Interviewer: A single glutamate stands out on Prophage protein DUF1660 from Leeuwenhoekiella aequorea: an acidic residue on a strand, facing a nanobody that brings arginines to meet it. These are the two starting sequences, each numbered sequentially along its chain.
Target: MNATPSAMSFIKSLKCRVFGHKYQVSKSYKTEQQEYQCLHCQREFTTDDNGEIQPLTPKLKRINEVMEKFYIIKQERQAA
Starting nanobody: QVQLQESGGGLVQAGGSLRLSCAVSGSIFRISALGWYRQAPGKQREFVASILSGGLLNYRDSVKGRFTISRDNAKNTVYLQMNSLKPEDTAVYYCNARTPGLFDDDDEYRYWGQGTQVTVSS

This is the structural model for those sequences.
Amino acid sequence: MNATPSAMSFIKSLKCRVFGHKYQVSKSYKTEQQEYQCLHCQREFTTDDNGEIQPLTPKLKRINEVMEKFYIIKQERQAA
Amino acid sequence: QVQLQESGGGLVQAGGSLRLSCAVSGSIFRISALGWYRQAPGKQREFVASILSGGLLNYRDSVKGRFTISRDNAKNTVYLQMNSLKPEDTAVYYCNARTPGLFDDDDEYRYWGQGTQVTVSS
């Protein structure tokens, strides 16, 4: 069991509901795609194709990772 | 609970500059993101720029390097500095605030101003 929603997790969620999210960059990809984490509730976010922030789902995280792999392959082919 | 009032729009020649302002009032402490959107005639409203509560900035690719979003916390005002304007930037520009929902973890409230017209002549 990796993590349990605890009283502390619940309190952090309530903090966001009252005071809003506070974002910090948690990961940057070579594609310039970024991921963010809220300092209060620890929820994760990314940006959509328009640049607008949205929740980070496992599917979106996988897409970000795969897009970086394709980007690296393309750069290596151009350099060859 | 959040009120937004845009100003600073107008007519400008291509290549010119304009600065939009948005006065923010109400429950400011709940705002997770402030931003600008725009809507040209016959098109859907589109994201332009945002400043997140942590100070992080996001821009639509087509405006990167030309537009700058900033805020003045003492005046509760967010700005959009628009340089090197092009006719395709012609639109009504809307200030936007996003807050978390109070009762639903997945919901988010979006507040909009009335909009300010920006017209860029060629």
What holds them together at the outset, and how firm is the evidence?

Designer: No laboratory measurements stand behind any of this; the structures and the binding effects are computed predictions. In the starting model, the target's Glu52 pairs with nanobody Arg98 and Arg110 and also meets Tyr37 and Phe47. Leu52 and Leu56 of CDR2 cover target strand residues, including Tyr23. Ser32 and Arg30 of CDR1 hydrogen-bond to the target's backbone, and CDR3 Asp105 pairs with target Arg17 and Arg43. This nanobody is the first reference, and each candidate is judged against the reference of its moment.

Interviewer: Start at that glutamate. What does p.Arg110Lys do in CDR3?

Designer: Predicted affinity falls, so Arg110 stays. In the reference it forms a salt bridge with target Glu52. Lysine keeps the positive charge, yet the model no longer settles on a trustworthy placement. Charge alone is apparently not enough here, though the contacts don't say what is missing.

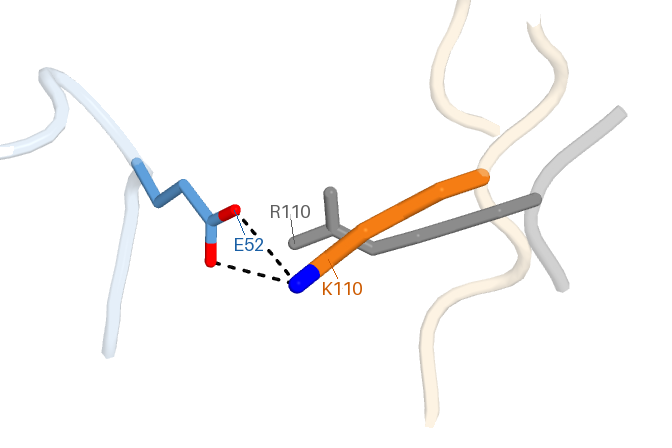
Candidate p.Arg110Lys with target Glu52; the old side chain is gray, the new one orange and the target blue. Dashes in these pictures mark polar contacts in a single prediction; some don't hold up in repeat predictions, and the text doesn't count them.

Interviewer: Over to CDR2, and p.Leu52Tyr?

Designer: Predicted affinity falls steeply, and the reference is unchanged. Leu52 rests against Tyr23 and Ile53, both on target strands. With tyrosine there, the binding pose becomes unreliable. A likely reason is size: the bulkier aromatic ring may not fit the space leucine fills.

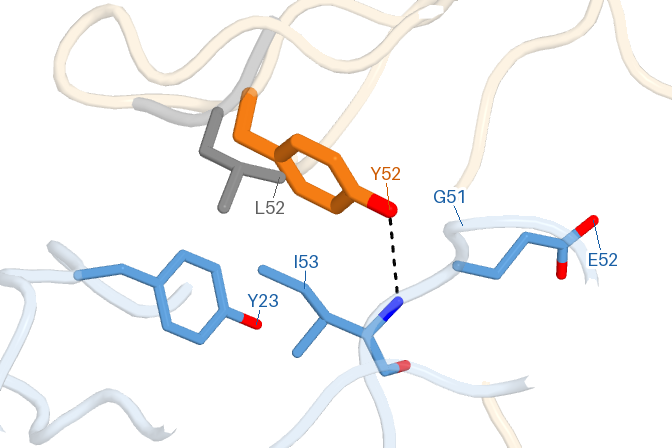
Candidate p.Leu52Tyr beside target Tyr23, Gly51, Glu52 and Ile53.

Interviewer: In CDR1, how does p.Ser32Arg fare?

Designer: It brings a large drop in predicted affinity and is not kept. The Ser32 side chain hydrogen-bonds to the backbone of target His21, in a loop, and touches His21 and Tyr23. No dependable pose emerges with arginine, probably because a long, charged side chain is a poor substitute for a small polar one.

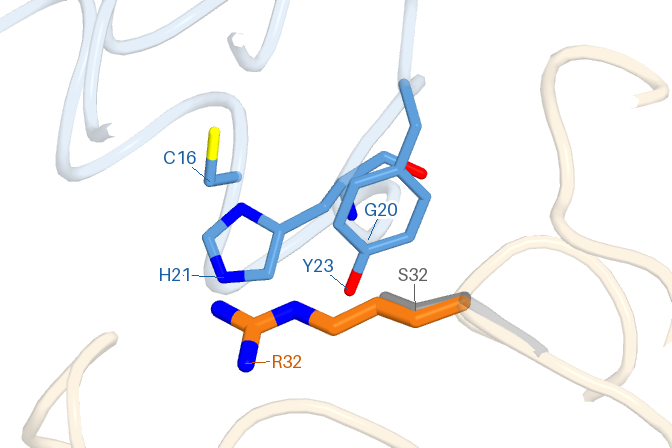
Candidate p.Ser32Arg laid onto the earlier design's pose, near target Cys16, Gly20, His21 and Tyr23.

Interviewer: And p.Phe103Leu in CDR3?

Designer: Predicted affinity holds level, so the reference keeps Phe103. That residue only grazes Arg17 on the target's helix, and leucine does the same. Nearby, Asp105 loses its salt bridge with Arg17. With so little contact at position 103, exchanging one nonpolar side chain for another plausibly matters little.

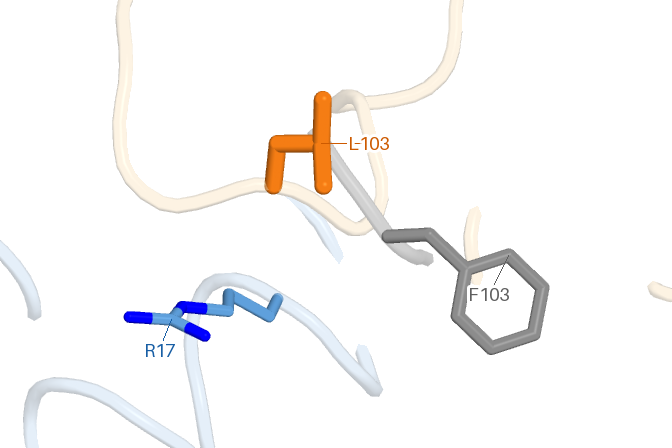
Candidate p.Phe103Leu near target Arg17.

Interviewer: Back in CDR1, what about p.Arg30Tyr?

Designer: Predicted affinity falls, and Arg30 remains. Its side chain hydrogen-bonds to the backbone of target Arg17, at the helix. Tyrosine leaves the model without a convincing pose. It is still polar, but it lacks arginine's length and charge, which may be what this spot uses.

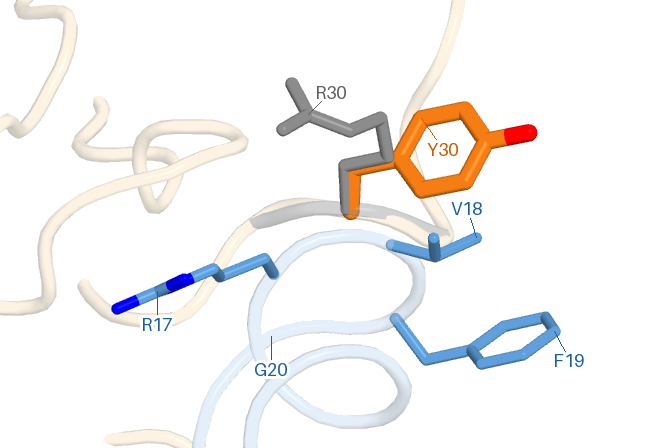
Candidate p.Arg30Tyr near target Arg17, Val18, Phe19 and Gly20.

Interviewer: Position 52 again, this time with p.Leu52His?

Designer: Another steep fall in predicted affinity; the reference stands. Leucine's contacts with target Tyr23 and Ile53 are nonpolar in character, and histidine is a more polar partner for them. That mismatch is a reasonable inference, but with the pose uncertain, no replacement contacts can be read.

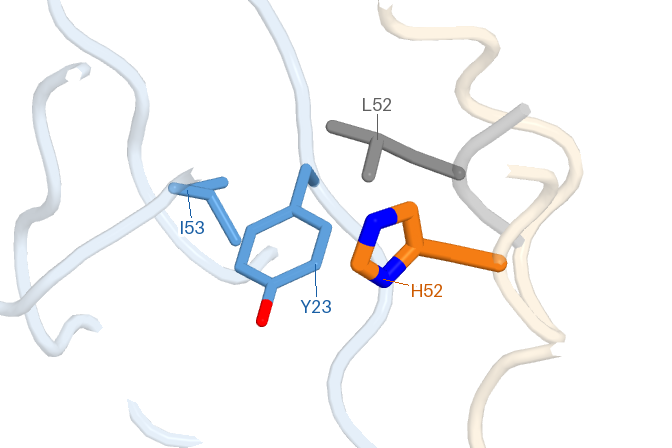
Candidate p.Leu52His beside target Tyr23 and Ile53.

Interviewer: A few residues along CDR2, what does p.Leu56Ile change?

Designer: Predicted affinity rises, and Ile56 is carried forward into the new reference. Leu56 lies against Tyr23, Gln24, Val25 and Tyr36 on the target's strands, and isoleucine touches the same four. The contact list therefore doesn't explain the gain. The two side chains match in size and greasiness, so a subtler difference in shape may be responsible.

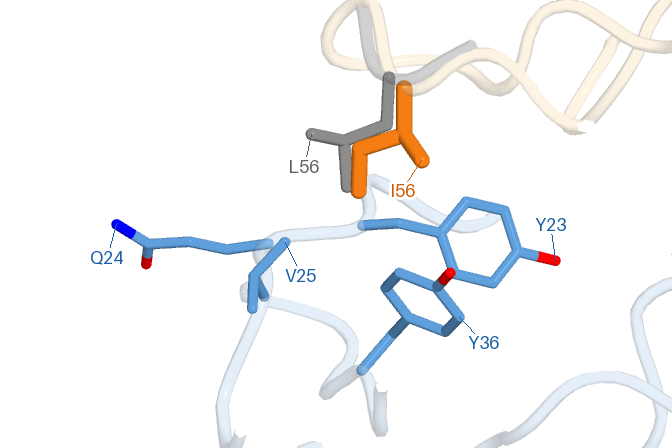
Candidate p.Leu56Ile against target Tyr23, Gln24, Val25 and Tyr36.

Interviewer: With Ile56 in place, how does p.Ser32Asn compare?

Designer: Predicted affinity is about the same, so Ser32 stays. Asparagine keeps the side-chain hydrogen bond to the backbone of target His21 and the contacts with His21 and Tyr23. Around it, Pro100 shifts from His21 to Arg17, and Asp105 gains a backbone hydrogen bond to Arg43. Both side chains are small and polar, which fits the even result.

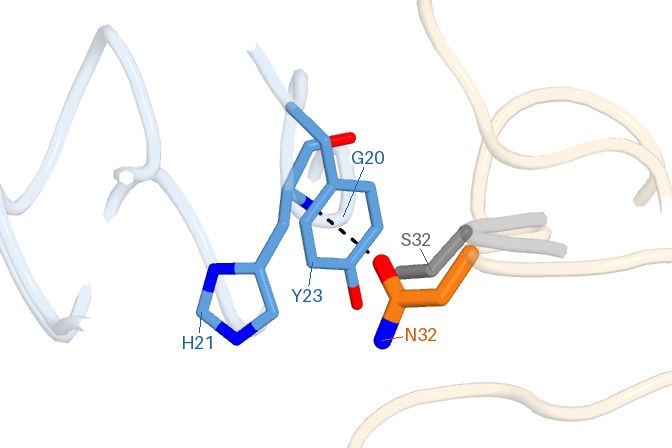
Candidate p.Ser32Asn near target Gly20, His21 and Tyr23.

Interviewer: What if the side chain is removed altogether, as in p.Ser32Gly?

Designer: Predicted affinity falls sharply, and the substitution is dropped. Glycine has no side chain to make serine's hydrogen bond to target His21 or to touch Tyr23. The model finds no reliable pose, which suggests that this small polar group matters.

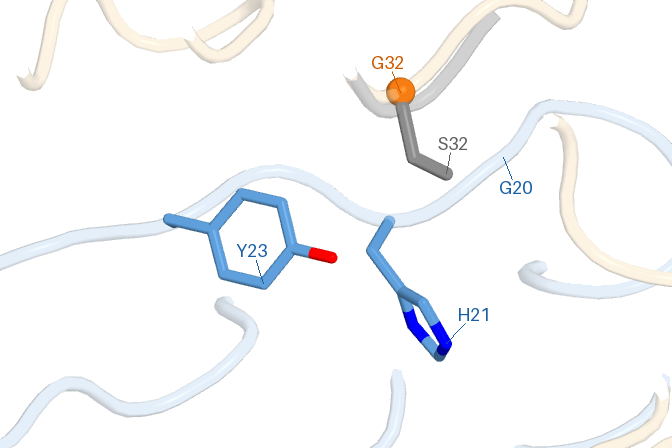
Candidate p.Ser32Gly laid onto the earlier design's pose, near target Gly20, His21 and Tyr23.

Interviewer: Isoleucine at the other CDR2 leucine, then: p.Leu52Ile?

Designer: This candidate's predicted affinity falls a long way, and Leu52 is retained. Isoleucine is as nonpolar as leucine and equal in size, yet the model loses confidence in the pose against target Tyr23 and Ile53. Greasiness alone can't be the requirement; the way the side chain branches may count too.

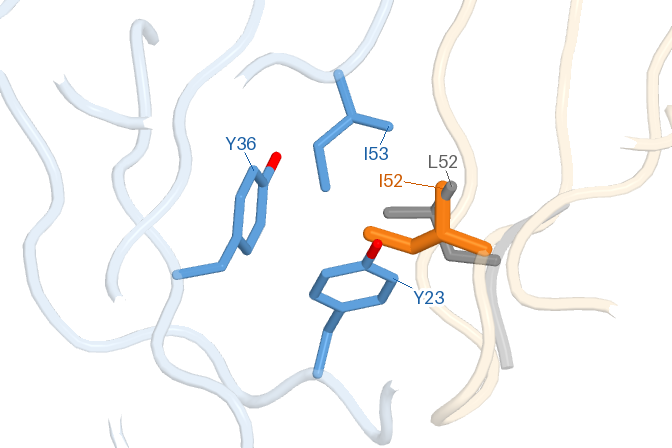
Candidate p.Leu52Ile near target Tyr23, Tyr36 and Ile53.

Interviewer: In CDR3, what follows from p.Asp105Pro?

Designer: Predicted affinity barely moves, and the reference keeps Asp105. There, the aspartate hydrogen-bonds to target Ser13 and forms a salt bridge with Arg17. Proline gives up both but lies against Ser13, Arg17 and Arg43, while Pro100 lets go of His21. The new packing may offset the lost polar contacts.

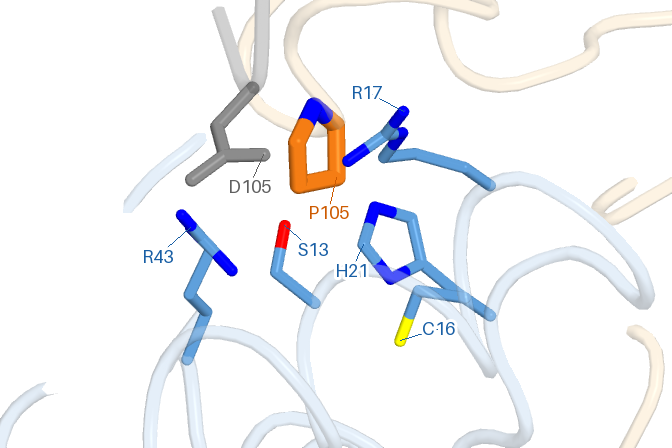
Candidate p.Asp105Pro near target Ser13, Cys16, Arg17, His21 and Arg43.

Interviewer: Position 32 once more, with p.Ser32Leu?

Designer: Predicted affinity falls steeply; Ser32 stays. Leucine adds nonpolar bulk but cannot make a side-chain hydrogen bond to the backbone of target His21. The pose is no longer dependable, consistent with a need for polarity at this loop.

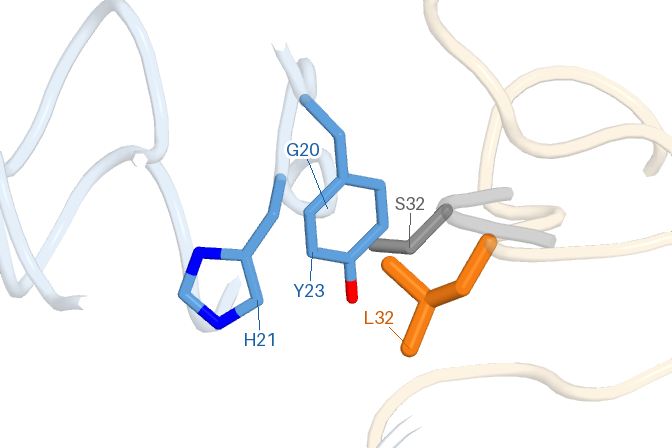
Candidate p.Ser32Leu near target Gly20, His21 and Tyr23.

Interviewer: And p.Leu52Ala, which trims that CDR2 side chain?

Designer: Predicted affinity drops heavily, so Leu52 is kept. Alanine is nonpolar but much smaller, and probably leaves part of the surface at target Tyr23 and Ile53 uncovered. Again the model offers no pose worth trusting.

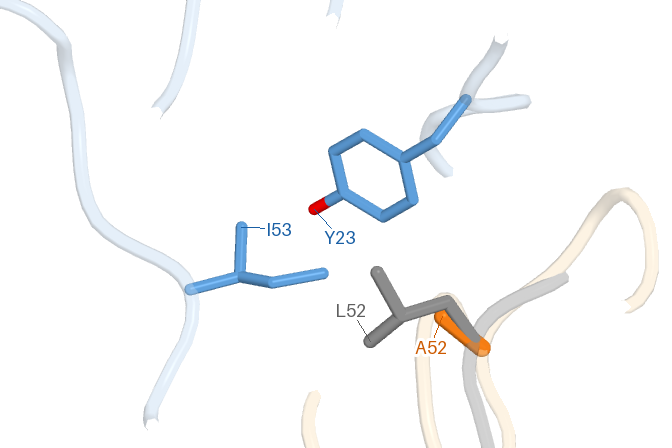
Candidate p.Leu52Ala beside target Tyr23 and Ile53.

Interviewer: Still in CDR2, what does p.Asn58Leu do?

Designer: It raises predicted affinity, and Leu58 joins Ile56 in the reference. Asn58 hydrogen-bonds to target Tyr36; leucine gives that up and lies against Thr47 and Ile53 on neighboring strands. Phe47 loses touch with Asn50, and Pro100 with His21. The gain despite those losses suggests that nonpolar cover over Ile53 is worth more here than the single hydrogen bond.

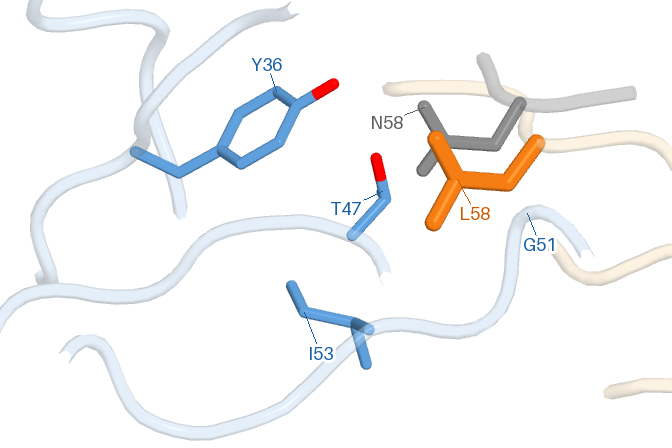
Candidate p.Asn58Leu near target Tyr36, Thr47, Gly51 and Ile53.

Interviewer: And p.Asp107Glu, in CDR3?

Designer: Predicted affinity stays level, and Asp107 remains. Neither acid makes a lasting contact with the target. The backbone of Phe103 loses its hydrogen bond to target Arg17, without a visible penalty. Keeping the same charge at a site away from the target plausibly changes little.

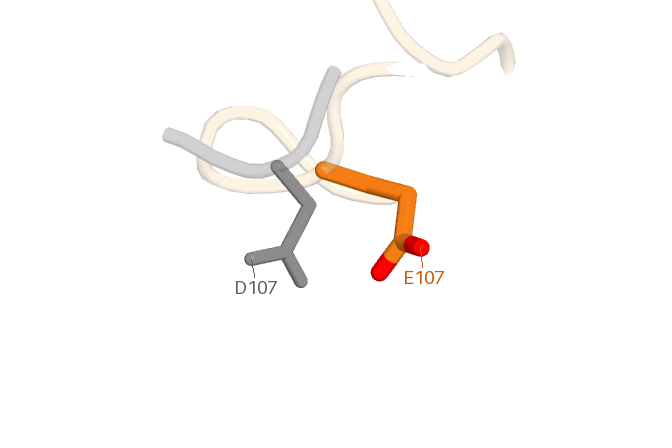
Candidate p.Asp107Glu, with no target residue close enough to be drawn.

Interviewer: Now p.Ser32Asn again, on a reference that carries both Ile56 and Leu58?

Designer: This time predicted affinity rises, and Asn32 is carried forward. The side chain keeps its hydrogen bond to the backbone of target His21 and touches Tyr23 as well as His21, where serine in this reference reaches only His21. Arg30 gains a hydrogen bond to the backbone of Val18 and contact with Phe19, and Ser53 meets Tyr23; Phe103 loses its backbone hydrogen bond to Arg17. Asparagine's slightly greater reach may help, but the earlier level result means the benefit could depend on the surrounding design.

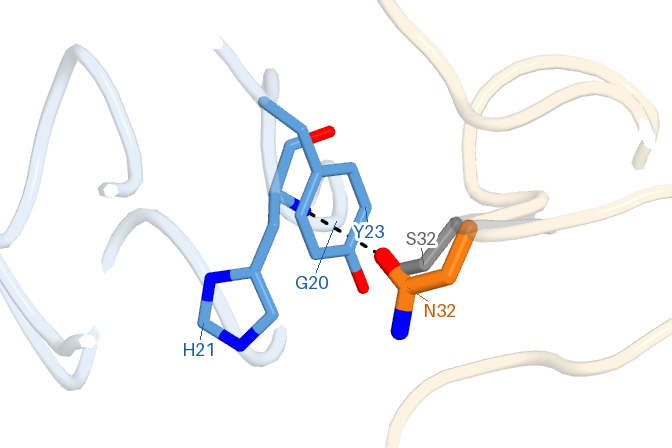
Candidate p.Ser32Asn, on the reference with Ile56 and Leu58, near target Gly20, His21 and Tyr23.

Interviewer: What about p.Thr99Val in CDR3?

Designer: No real change in predicted affinity, so Thr99 stays. Neither side chain has a steady contact with the target, which fits the flat result.

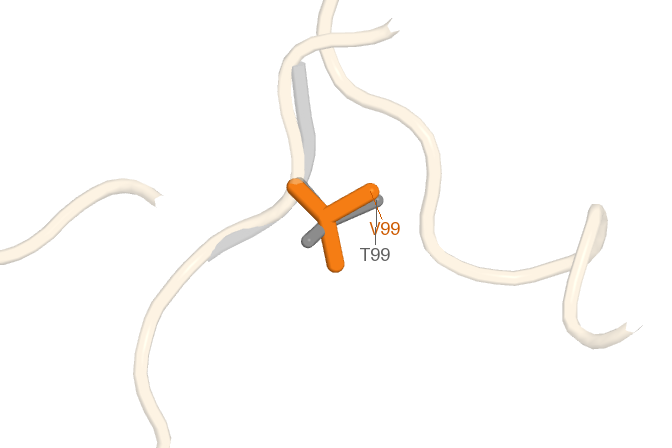
Candidate p.Thr99Val, with no target residue close enough to be drawn.

Interviewer: With asparagine now at position 32, how does p.Asn32Leu do?

Designer: Predicted affinity falls steeply, and Asn32 stays. Here the leucine can be seen in place, against target Gly20 and His21, but the hydrogen bond to His21's backbone and the contact with Tyr23 are gone. Arg30 also leaves Phe19, and Pro100 leaves Gly20. Nonpolar contact evidently doesn't replace the polar one.

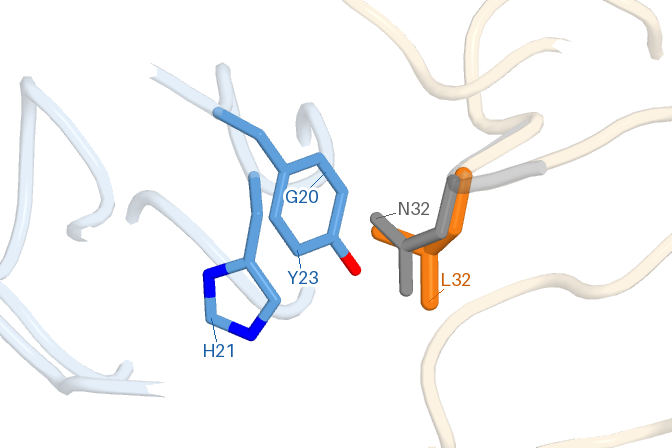
Candidate p.Asn32Leu near target Gly20, His21 and Tyr23.

Interviewer: And at the glutamate again, p.Arg110His?

Designer: Predicted affinity is essentially unchanged, and Arg110 stays in the reference. Histidine has no steady contact with the target, so the salt bridge to Glu52 disappears at no apparent cost. Arg98 still offers a positive charge to that glutamate, which may cushion the loss. That doesn't explain why lysine fared worse, in an earlier reference.

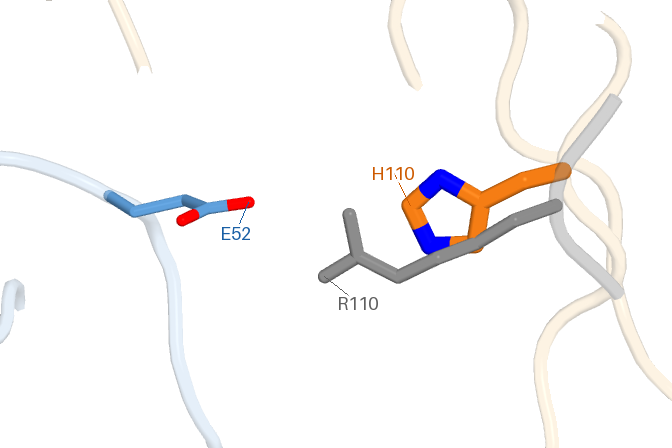
Candidate p.Arg110His near target Glu52.

Interviewer: Which design stands at the end?

Designer: The one carrying p.Ser32Asn/p.Leu56Ile/p.Asn58Leu, with predicted affinity far above the starting nanobody's.
Final nanobody: QVQLQESGGGLVQAGGSLRLSCAVSGSIFRINALGWYRQAPGKQREFVASILSGGILLYRDSVKGRFTISRDNAKNTVYLQMNSLKPEDTAVYYCNARTPGLFDDDDEYRYWGQGTQVTVSS

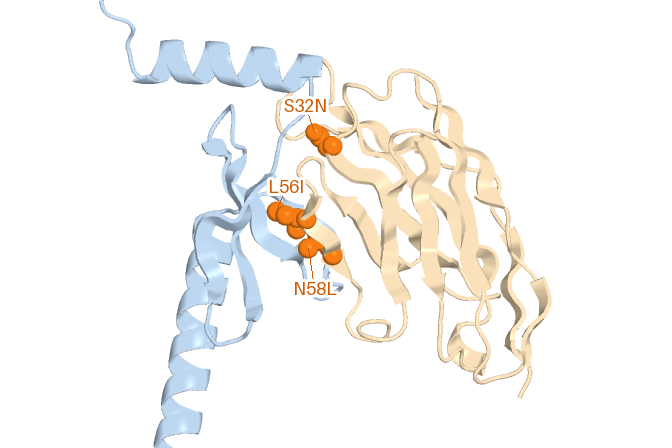
The whole final complex, with the target pale blue, the nanobody pale orange and the side chains that differ from the start as orange spheres.

Interviewer: So what does this target want from a binder?

Designer: The predictions favor a nonpolar CDR2 over the target's strands. Position 52 is the strictest: leucine suits Tyr23 and Ile53, while tyrosine, histidine, isoleucine and alanine all cost heavily. Isoleucine is preferred at 56, and leucine over asparagine at 58, where it covers Thr47 and Ile53.

At CDR1, position 32 calls for a small polar side chain that can hydrogen-bond to His21's backbone. Serine and asparagine both serve, with asparagine ahead only in the later reference. Arginine, glycine and leucine are best avoided. Arginine is favored over tyrosine at 30, beside the helix.

For Glu52, the models keep a positive charge at Arg98, with Tyr37 and Phe47 alongside, but none of those three is varied, so their importance is inferred from contacts alone. Position 110 is ambiguous: lysine is predicted to hurt, histidine not. Elsewhere in CDR3, the substitutions at 99, 103, 105 and 107 make little predicted difference, even when Asp105 gives up its polar contacts with the helix. The predictions thus favor protecting 32 and 52 first, and looking for freedom in CDR3.